Editing an antibody against a bacterial fibronectin type-III domain protein

The target, a bacterial fibronectin type-III domain-containing protein, has this sequence: MHRIPMLLAAVALLALTANGCSDSASTSSAPDEDLTPPTAPVNLSISVKDDQVTVAWRENSELDLAGYRVYRTVNEQDMALADTSDHARFVDTIEQSGLFNLAYRISALDESGNESALSIAVEVTVDTGEPIIASGLDD

The starting binder is an antibody Fv with these heavy and light chains: VH: EVQLQQSGAELVRPGASVKLSCKASGYNVTGLNIHWVKQTPVHGLEWIGAINLEIGALVYNQKFKGKATLTADISSTTAYMELRSLTSEDSAVYFCISDYNDSPIDYWGQGTTLTVSS VL: DIVMTQSPSSLAVSAGEKVTLSCKSSQSLHDGEDDENELAWYQQKPGLSPTLLIYWASTRHSGVPDRFTGSGSGTDFTLTITSVQAEDLAVYYCKQSYDYWTFGGGTKLEIK

Predicted starting complex, target first:
């Protein structure tokens, strides 16, 4: 199934009366490829439990939405693509012990491969536990 | 019984920094956010950003990134906003506002007047 | 960026009159997941902080008098005061919370 019916309805509205490939009643003036990217994700929120960071945002409404890209900055490192998500939610498990300054930005992707602008950043500092330090005093 | 108590009025020189405080009394910190808003006659009400007092999560309006720094002391349930490199354009009333995650209800502090004067 | 436009910028009315304040957003504020409009109204009396009157476009906050009514959806919202009282002298702001926060420019209400 190439497209979900709900996505087709929003694509038709989003594509400036340009029809999707399924709407022959429109005298389609839309280009064969929709080059209009989705809107940037908005209203990011963040929660932390143990070593897990959950980032959530407001779901994009475009009918041709394919998912999201999650970009992350760790401490002073450059921002990098951390993962993708099919939903307006991402769980980041921090496997290393330590204190981490994290920043997240999200982009949306449509089925044509257009990527939205990045969201504004949400930032958090997480402490996943202290490194294990051997005690020399008892030995 | 919940209260937001903001620090008193400030008169500062251009180029200085100032740190404003907002103490939340009677709040449960679980899911508690403190937002900051600037009010001027010219621009009205402008959202600066927010800090979650439970976990320290931060979000800034891009217009204020680099100007404002939000921090918190979770043990005293107090939020802070530092404004750097002050100019006369930073003269305003600054409000802190409390809300909880997933709640549309908010409460405003009394405001702090900042005057930047040569 | 969501732009919030309020009208009129100011008005003066006699006590007991009905007033209608307009707030328009540059895009829909309707959240399909919760079926709520992310629009709030605030009252700021002279020298005081804003206080919440209405949230979710039409829900009165606790303690707000019945004469204050919020309505509208999507992009067009209205605050109605059905019998204005002297104590209603204030600036009224709308705020969207669909994409963080943006405020309208405010409407100043004066009582003749």
């Amino acid at each position: 199934m190439h497209r979900i019916p709900m996505l087709l309805a929003a694509v038709a509205l989003l594509a400036l009366t340009a029809n999707g490939c399924s709407d022959s009643a429109s005298t389609s003036s839309a280009p064969d490829e929709d080059l209009t990217p989705p809107t940037a994700p908005v209203n990011l929120s963040i929660s932390v439990k143990d070593d897990q960071v959950t980032v959530a945002w407001r779901e994009n409404s475009e009918l041709d939405l394919a998912g999201y890209r999650v970009y992350r900055t760790v401490n002073e490192q450059d921002m990098a693509l951390a993962d993708t998500s099919d939903h307006a939610r991402f769980v980041d498990t921090i496997e290393q012990s330590g204190l981490f300054n994290l920043a997240y930005r999200i982009s949306a992707l449509d089925e044509s491969g257009n990527e939205s602008a990045l969201s504004i950043a949400v930032e958090v500092t997480v402490d996943t536990g202290e490194p294990i330090i051997a005690s020399g005093l008892d030995d | 019984e919940v209260q937001l108590q903001q620090s008193g009025a400030e008169l500062v020189r251009p180029g200085a920094s100032v740190k404003l405080s907002c103490k939340a009394s009677g709040y449960n910190v679980t899911g508690l956010n403190i937002h900051w808003v600037k009010q001027t006659p010219v621009h009205g009400l402008e959202w600066i950003g927010a800090i979650n007092l439970e976990i320290g999560a931060l979000v800034y309006n891009q217009k204020f990134k680099g100007k404002a720094t939000l921090t918190a002391d979770i043990s005293s349930t107090t939020a802070y906003m530092e404004l750097r490199s002050l100019t006369s354009e930073d003269s305003a009333v600054y409000f802190c506002i409390s809300d909880y995650n997933d709640s549309p209800i908010d409460y405003w502090g009394q405001g702090t007047t900042l005057t930047v004067s040569s | 960026d969501i732009v919030m436009t309020q009208s009129p910028s100011s008005l003066a009315v006699s006590a007991g009159e009905k007033v209608t304040l307009s707030c328009k957003s540059s895009q829909s504020l309707h959240d399909g997941e919760d079926d709520e409009n992310e629009l709030a109204w605030y009252q700021q009396k002279p020298g005081l902080s804003p206080t919440l009157l209405i949230y979710w476009a039409s829900t009165r906050h606790s303690g707000v008098p019945d004469r204050f009514t919020g309505s509208g959806s999507g992009t067009d919202f209205t605050l109605t005061i059905t019998s204005v009282q002297a104590e209603d002298l204030a600036v009224y702001y709308c705020k969207q919370s669909y994409d963080y926060w943006t405020f309208g420019g405010g409407t100043k209400l004066e009582i003749k």

Residues are numbered sequentially along each chain, not by an antibody convention. All structures and binding effects here are computed predictions, and none is measured.

The site includes the target's strand residues S45 to V48 and V122 to T125, along with its loop residues V42 to L44, R58, S61, I120 and A121. At the start, heavy I55 and A57 in CDR-H2 lie against the strands, and heavy K65 in the framework forms a salt bridge with target E123. Light S97 to Y100 in CDR-L3 meet the loops, while light D31 in CDR-L1 pairs with target R58. Each mutant is made from, and compared with, the best design so far, called the template.

If we make heavy G56N/light D99E, do we lose affinity? Yes, predicted affinity falls sharply. In the template, heavy G56 grazes target E123 and V124, and light D99 rests against target V42. The mutant has no reliable pose, so its contacts cannot be read. Both edits add bulk near the target, and one removes glycine's backbone freedom, but either could be responsible. The template stays.

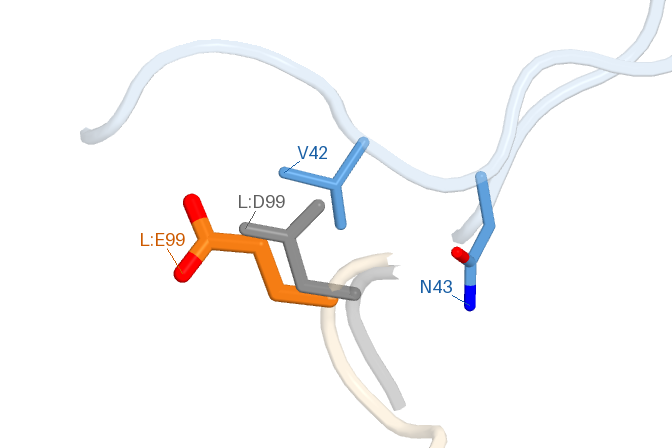
Light D99E is shown with target V42 and N43, with the old side chain gray, the new one orange and target residues blue. These views use one predicted model apiece and draw its polar contacts as dashes; the description keeps to bonds found in a majority of the models.

Does heavy L58E/light E38S affect how the binder binds? It seems to: predicted binding weakens greatly. Heavy position 58 in CDR-H2 keeps its backbone-to-backbone hydrogen bond with target E123, but now puts a negative charge beside that glutamate. Light position 38 in CDR-L1 only brushes target R58, before and after. Repulsion is a plausible cause, though the pose shifts and the light edit also removes an acid near an arginine. Neither edit is kept.

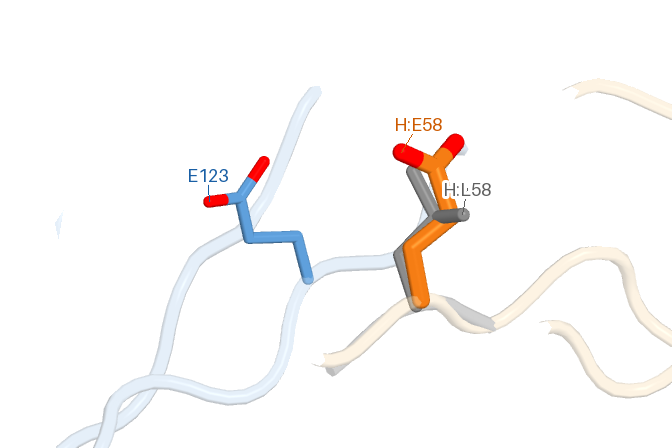
Heavy L58E is shown with target E123.

Does light G32K tend to improve or spoil binding? It seems to do neither in the prediction. The glycine in CDR-L1 has no lasting target contact, and the lysine merely grazes target S61 in a shifted pose. This position probably has room for a long side chain but little to offer it. We keep the glycine.

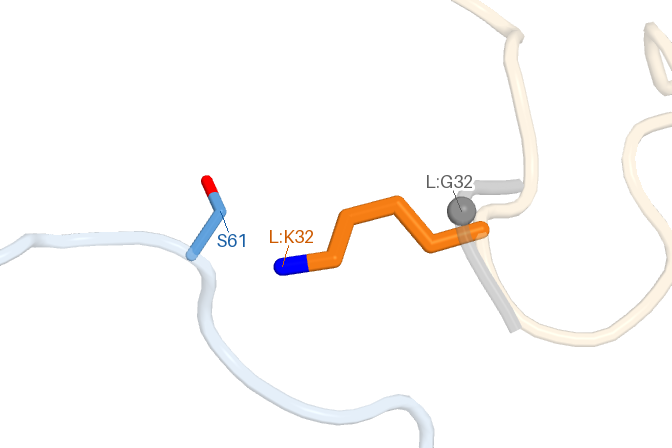
Light G32K is shown with target S61.

What's the binding verdict on heavy Y100R? Indifferent, with no real change predicted. The pose shifts, but neither tyrosine nor arginine at this CDR-H3 position holds a contact with the target. The added charge apparently finds no partner, and the template is unchanged.

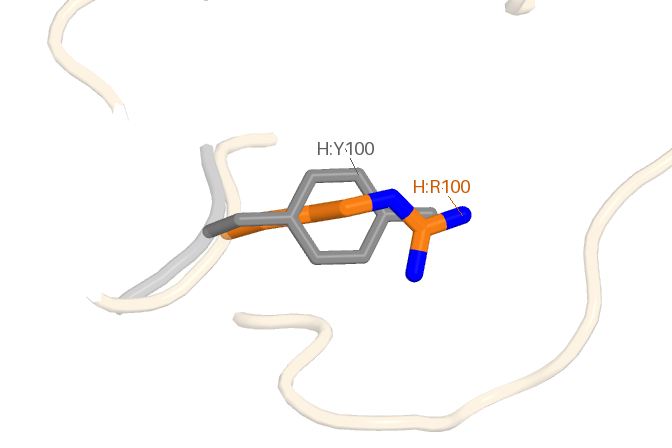
Heavy Y100R is shown, with no target residue near enough to draw.

Is heavy L58R an upgrade over the template? Yes, it is a predicted upgrade. Leucine offers only its backbone hydrogen bond to target E123. Arginine keeps that bond, lies against the glutamate and forms a salt bridge with it. As the pose adjusts, light D99 also gains a hydrogen bond to the backbone of target N43. Opposite charges likely explain the gain, which fits the poor showing of the mutant with glutamate here. This mutant becomes the template.

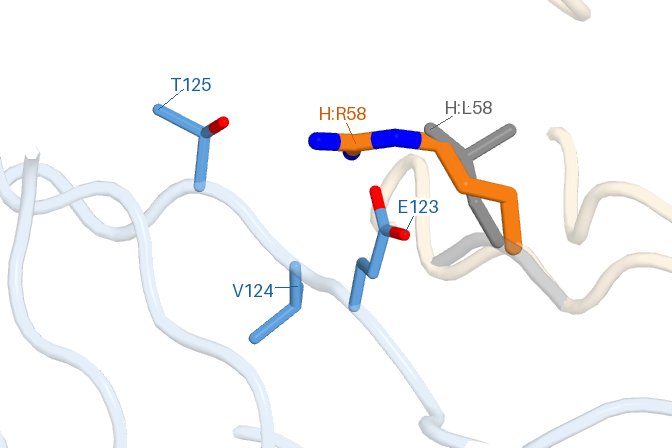
Heavy L58R is shown with target E123, V124 and T125, with the old binder laid onto the new pose.

If we make light G32A/D99A, do we lose affinity? No, we are predicted to gain it. Light position 32 still has no steady contact. Light A99 stays against target V42 but gives up the aspartate's hydrogen bond to target N43. In the shifted pose, light Y98 gains a backbone hydrogen bond to target N43, light Y100 reaches target V42, and heavy V59 meets target I120. A small nonpolar residue may suit the valine and let its neighbors settle, although this pair alone cannot tell us which edit helps. Both are carried forward.

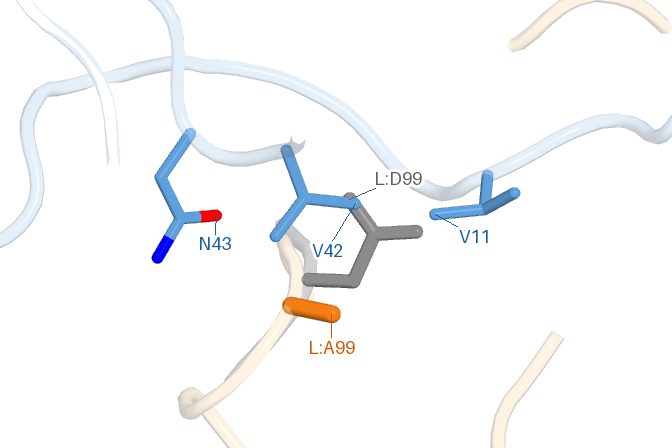
Light D99A is shown with target V11, V42 and N43.

Does heavy N52Q affect binding? It seems to: modelled binding improves. The asparagine in CDR-H2 makes no steady contact, whereas glutamine, one carbon longer, forms a hydrogen bond to the backbone of target I46. The pose also shifts, moving heavy V59 from target I120 to V122. The extra reach may help, but the gain cannot be pinned on the new bond alone. Heavy Q52 joins the template.

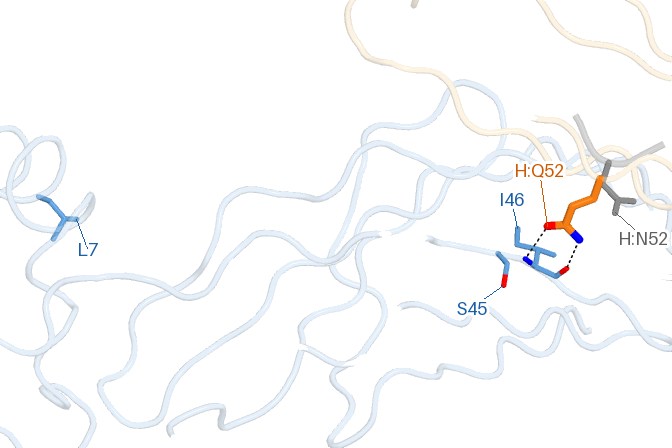
Heavy N52Q is shown with target L7, S45 and I46.

Does light Y100D tend to improve or spoil binding? It is predicted to spoil it badly. The tyrosine lies against target V42, N43 and I120, bonds to N43 through its own backbone, and forms hydrogen bonds to the backbone of target N43 and L44. Aspartate retains only the contact with I120. The pose shifts, and although heavy Y60 meets target E123, heavy Q52 loses its hydrogen bond and light E38 loses a salt bridge that it makes with target R58 in the template. A short acid probably cannot replace a ring that both covers nonpolar surface and reaches backbone groups. The tyrosine stays.

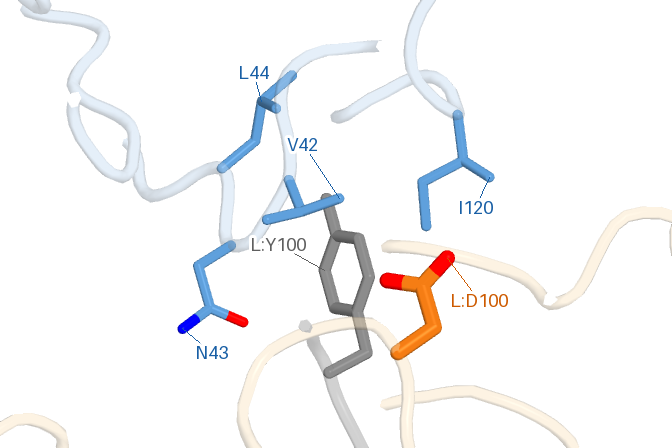
Light Y100D is shown with target V42, N43, L44 and I120.

What's the binding verdict on light A99D? Unfavorable, with weaker binding predicted. The restored aspartate still touches target V42, but the pose moves. Light S97 gains a backbone hydrogen bond to target R58, while light E38 loses its salt bridge and heavy V59 leaves target V122. This reversal isolates position 99 and suggests that its alanine contributed to the earlier paired gain, perhaps by being smaller and uncharged beside the valine. We keep the alanine.

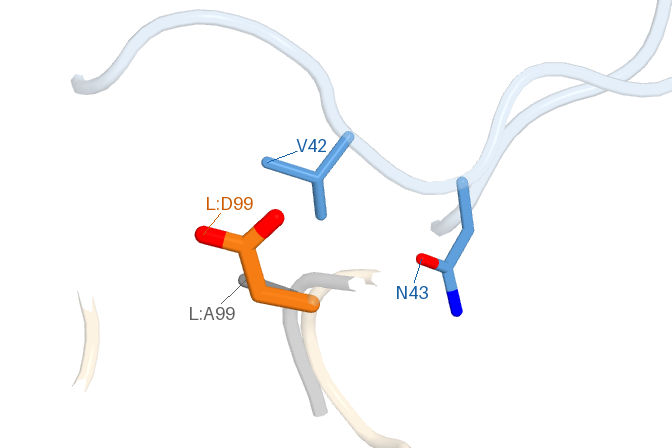
Light A99D is shown with target V42 and N43.

Is heavy I55Y/R58S an upgrade over the template? No, it is a steep predicted downgrade. In the template, heavy I55 sits against target I46 and heavy R58 grips target E123. No trustworthy pose emerges for the mutant. Serine cannot form the salt bridge, and tyrosine may be too bulky for the isoleucine's place, but we cannot divide the blame. Both edits are dropped.

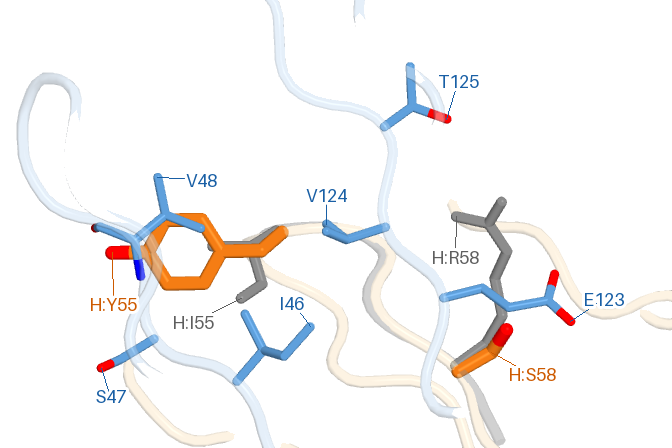
Heavy I55Y/R58S is shown with target I46, S47, V48, E123, V124 and T125, with the mutant laid onto the earlier pose.

If we make light Y98G, do we lose affinity? Yes, computed affinity falls a long way. The tyrosine lies against target R58, and its backbone forms hydrogen bonds to target N43 and R58. Glycine holds none of these contacts. In the shifted pose, light Y100 loses its contact with target V42 and its own backbone's bond to N43, and heavy Q52 lets go of target I46. New contacts from heavy W47, R58 and Y60 to target I120, T125 and E123, respectively, do not compensate. Since even backbone bonds vanish, the ring may help hold the loop in place. The template stands.

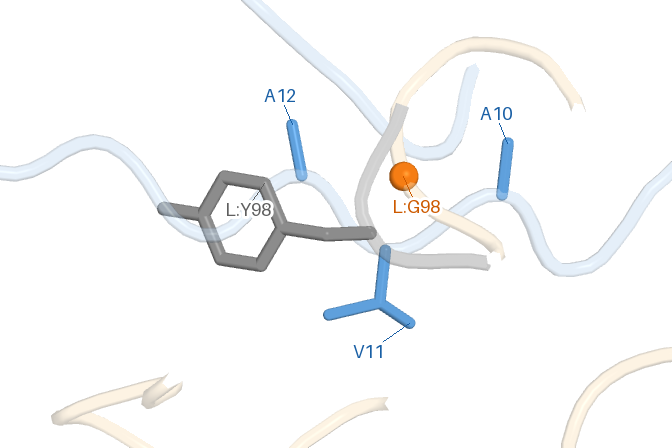
Light Y98G is shown with target A10, V11 and A12, with the old binder laid onto the new pose.

Does heavy A57L/light Y100T affect binding? It seems to: predicted binding is far weaker. The binder adopts a different pose. Heavy A57 sits against target I46 and V124, but the leucine meets target D50 instead. Light T100 trades the tyrosine's whole network for a backbone-to-backbone hydrogen bond with target I46. Crowding at one position, loss of the ring at the other, or both could displace the binder. Neither edit is kept.

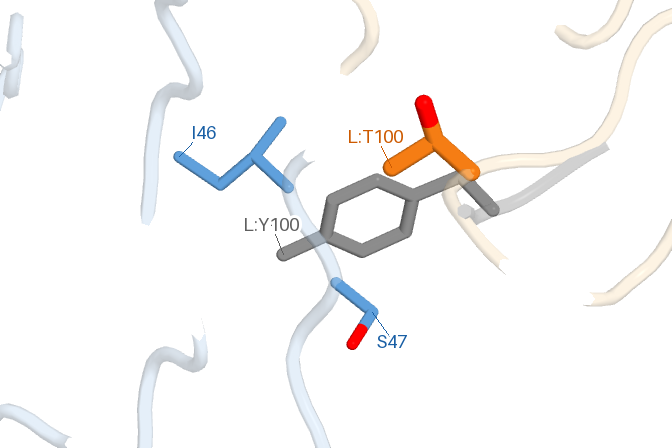
Light Y100T is shown with target I46 and S47, with the old binder laid onto the new pose.

Does light S97T tend to improve or spoil binding? Neither, according to the prediction. Serine and threonine both just skim target N43 and R58, so the added methyl group seems to be tolerated without doing useful work. The serine remains.

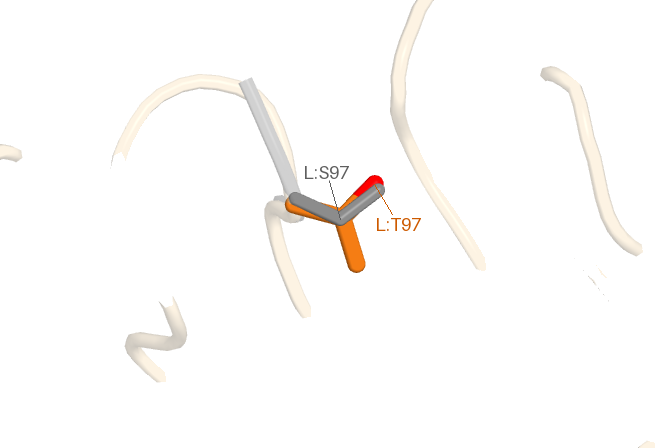
Light S97T is shown, with no target residue close enough to draw.

What's the binding verdict on heavy Q52T? Indifferent, as predicted binding hardly changes. Threonine loses the hydrogen bond to target I46 and makes no steady contact. As the pose shifts, heavy R58 meets target V124 and heavy V59 returns from target V122 to I120. This repacking may offset the loss. The glutamine's bond thus looks dispensable, and contacts do not fully explain its advantage over asparagine. The template keeps Q52.

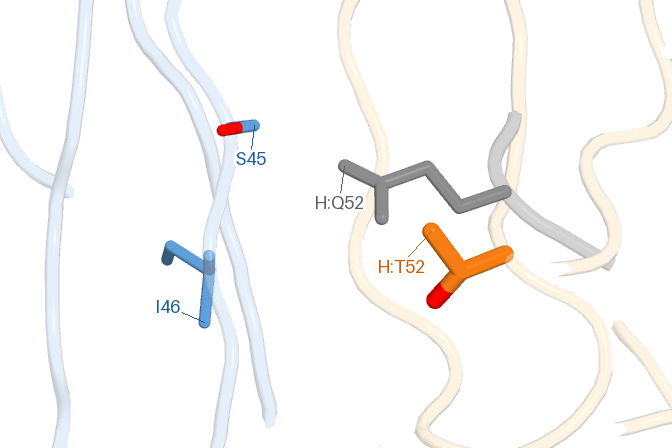
Heavy Q52T is shown with target S45 and I46.

Is light Y98F an upgrade over the template? No, it is predicted to be a sideways move. Phenylalanine preserves the backbone hydrogen bonds to target N43 and R58 and still lies against that arginine. Set beside the glycine mutant, this suggests that the ring matters and the hydroxyl does not. The tyrosine is retained.

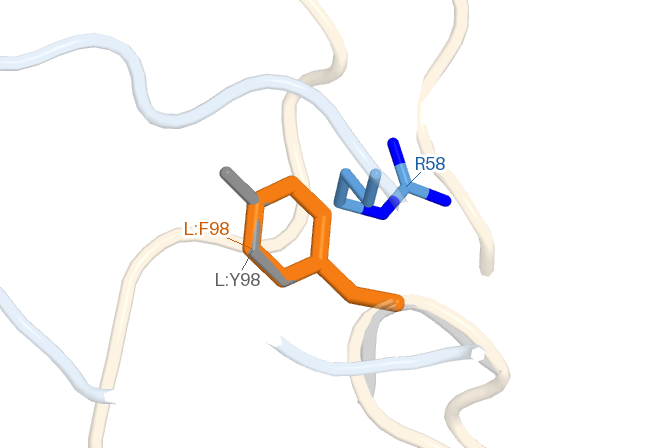
Light Y98F is shown with target R58, with the old binder laid onto the new pose.

If we make light A99L, do we lose affinity? Yes, predicted affinity drops heavily. Leucine still touches target V42, but the pose shifts, light Y98 loses its backbone bonds to target N43 and R58, and heavy Q52 loses its bond to target I46. Heavy W47 meets target I120 and heavy R58 reaches target V124 and T125, without making up the loss. Being nonpolar is evidently not enough here, and the larger side chain probably pushes the loop off its seat. The alanine stays.

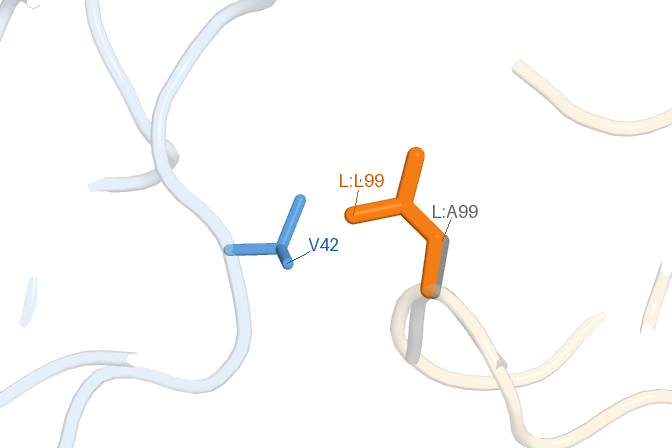
Light A99L is shown with target V42, with the old binder laid onto the new pose.

The best design overall carries heavy N52Q/L58R and light G32A/D99A. It is predicted to bind far better than the starting antibody, and its interface is modelled with confidence. Its sequence is: VH: EVQLQQSGAELVRPGASVKLSCKASGYNVTGLNIHWVKQTPVHGLEWIGAIQLEIGARVYNQKFKGKATLTADISSTTAYMELRSLTSEDSAVYFCISDYNDSPIDYWGQGTTLTVSS VL: DIVMTQSPSSLAVSAGEKVTLSCKSSQSLHDAEDDENELAWYQQKPGLSPTLLIYWASTRHSGVPDRFTGSGSGTDFTLTITSVQAEDLAVYYCKQSYAYWTFGGGTKLEIK

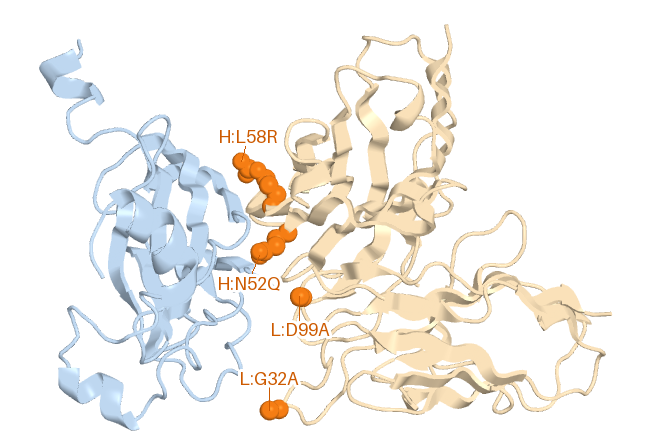
The whole final complex is shown with the target pale blue, the binder pale orange and the side chains that differ from the start as orange spheres.

So what does this target want from a binder? Along its strands, the predictions favor arginine at heavy 58, which joins heavy K65 in pairing with target E123. Heavy I55, A57 and V59 supply compact nonpolar contacts to target I46, V124 and V122, although none is tested alone. Glutamine and threonine serve about equally at heavy 52.

At the target's loops, the predictions favor a small residue between two aromatic ones. Light 98 needs a ring against target R58, either tyrosine or phenylalanine. Light 99 does best as alanine beside target V42, and light 100 as tyrosine across target V42 to L44 and I120. Light D31 and E38 complete the interface with salt bridges to target R58. Light 32, light 97 and heavy 100 tolerate the single edits tried, with no predicted benefit.

The predictions argue against bulk or negative charge at light 99 and against removing the ring at light 98 or 100. On the less certain evidence of paired edits, they also discourage an acid facing target E123 and larger residues at heavy 55 to 57.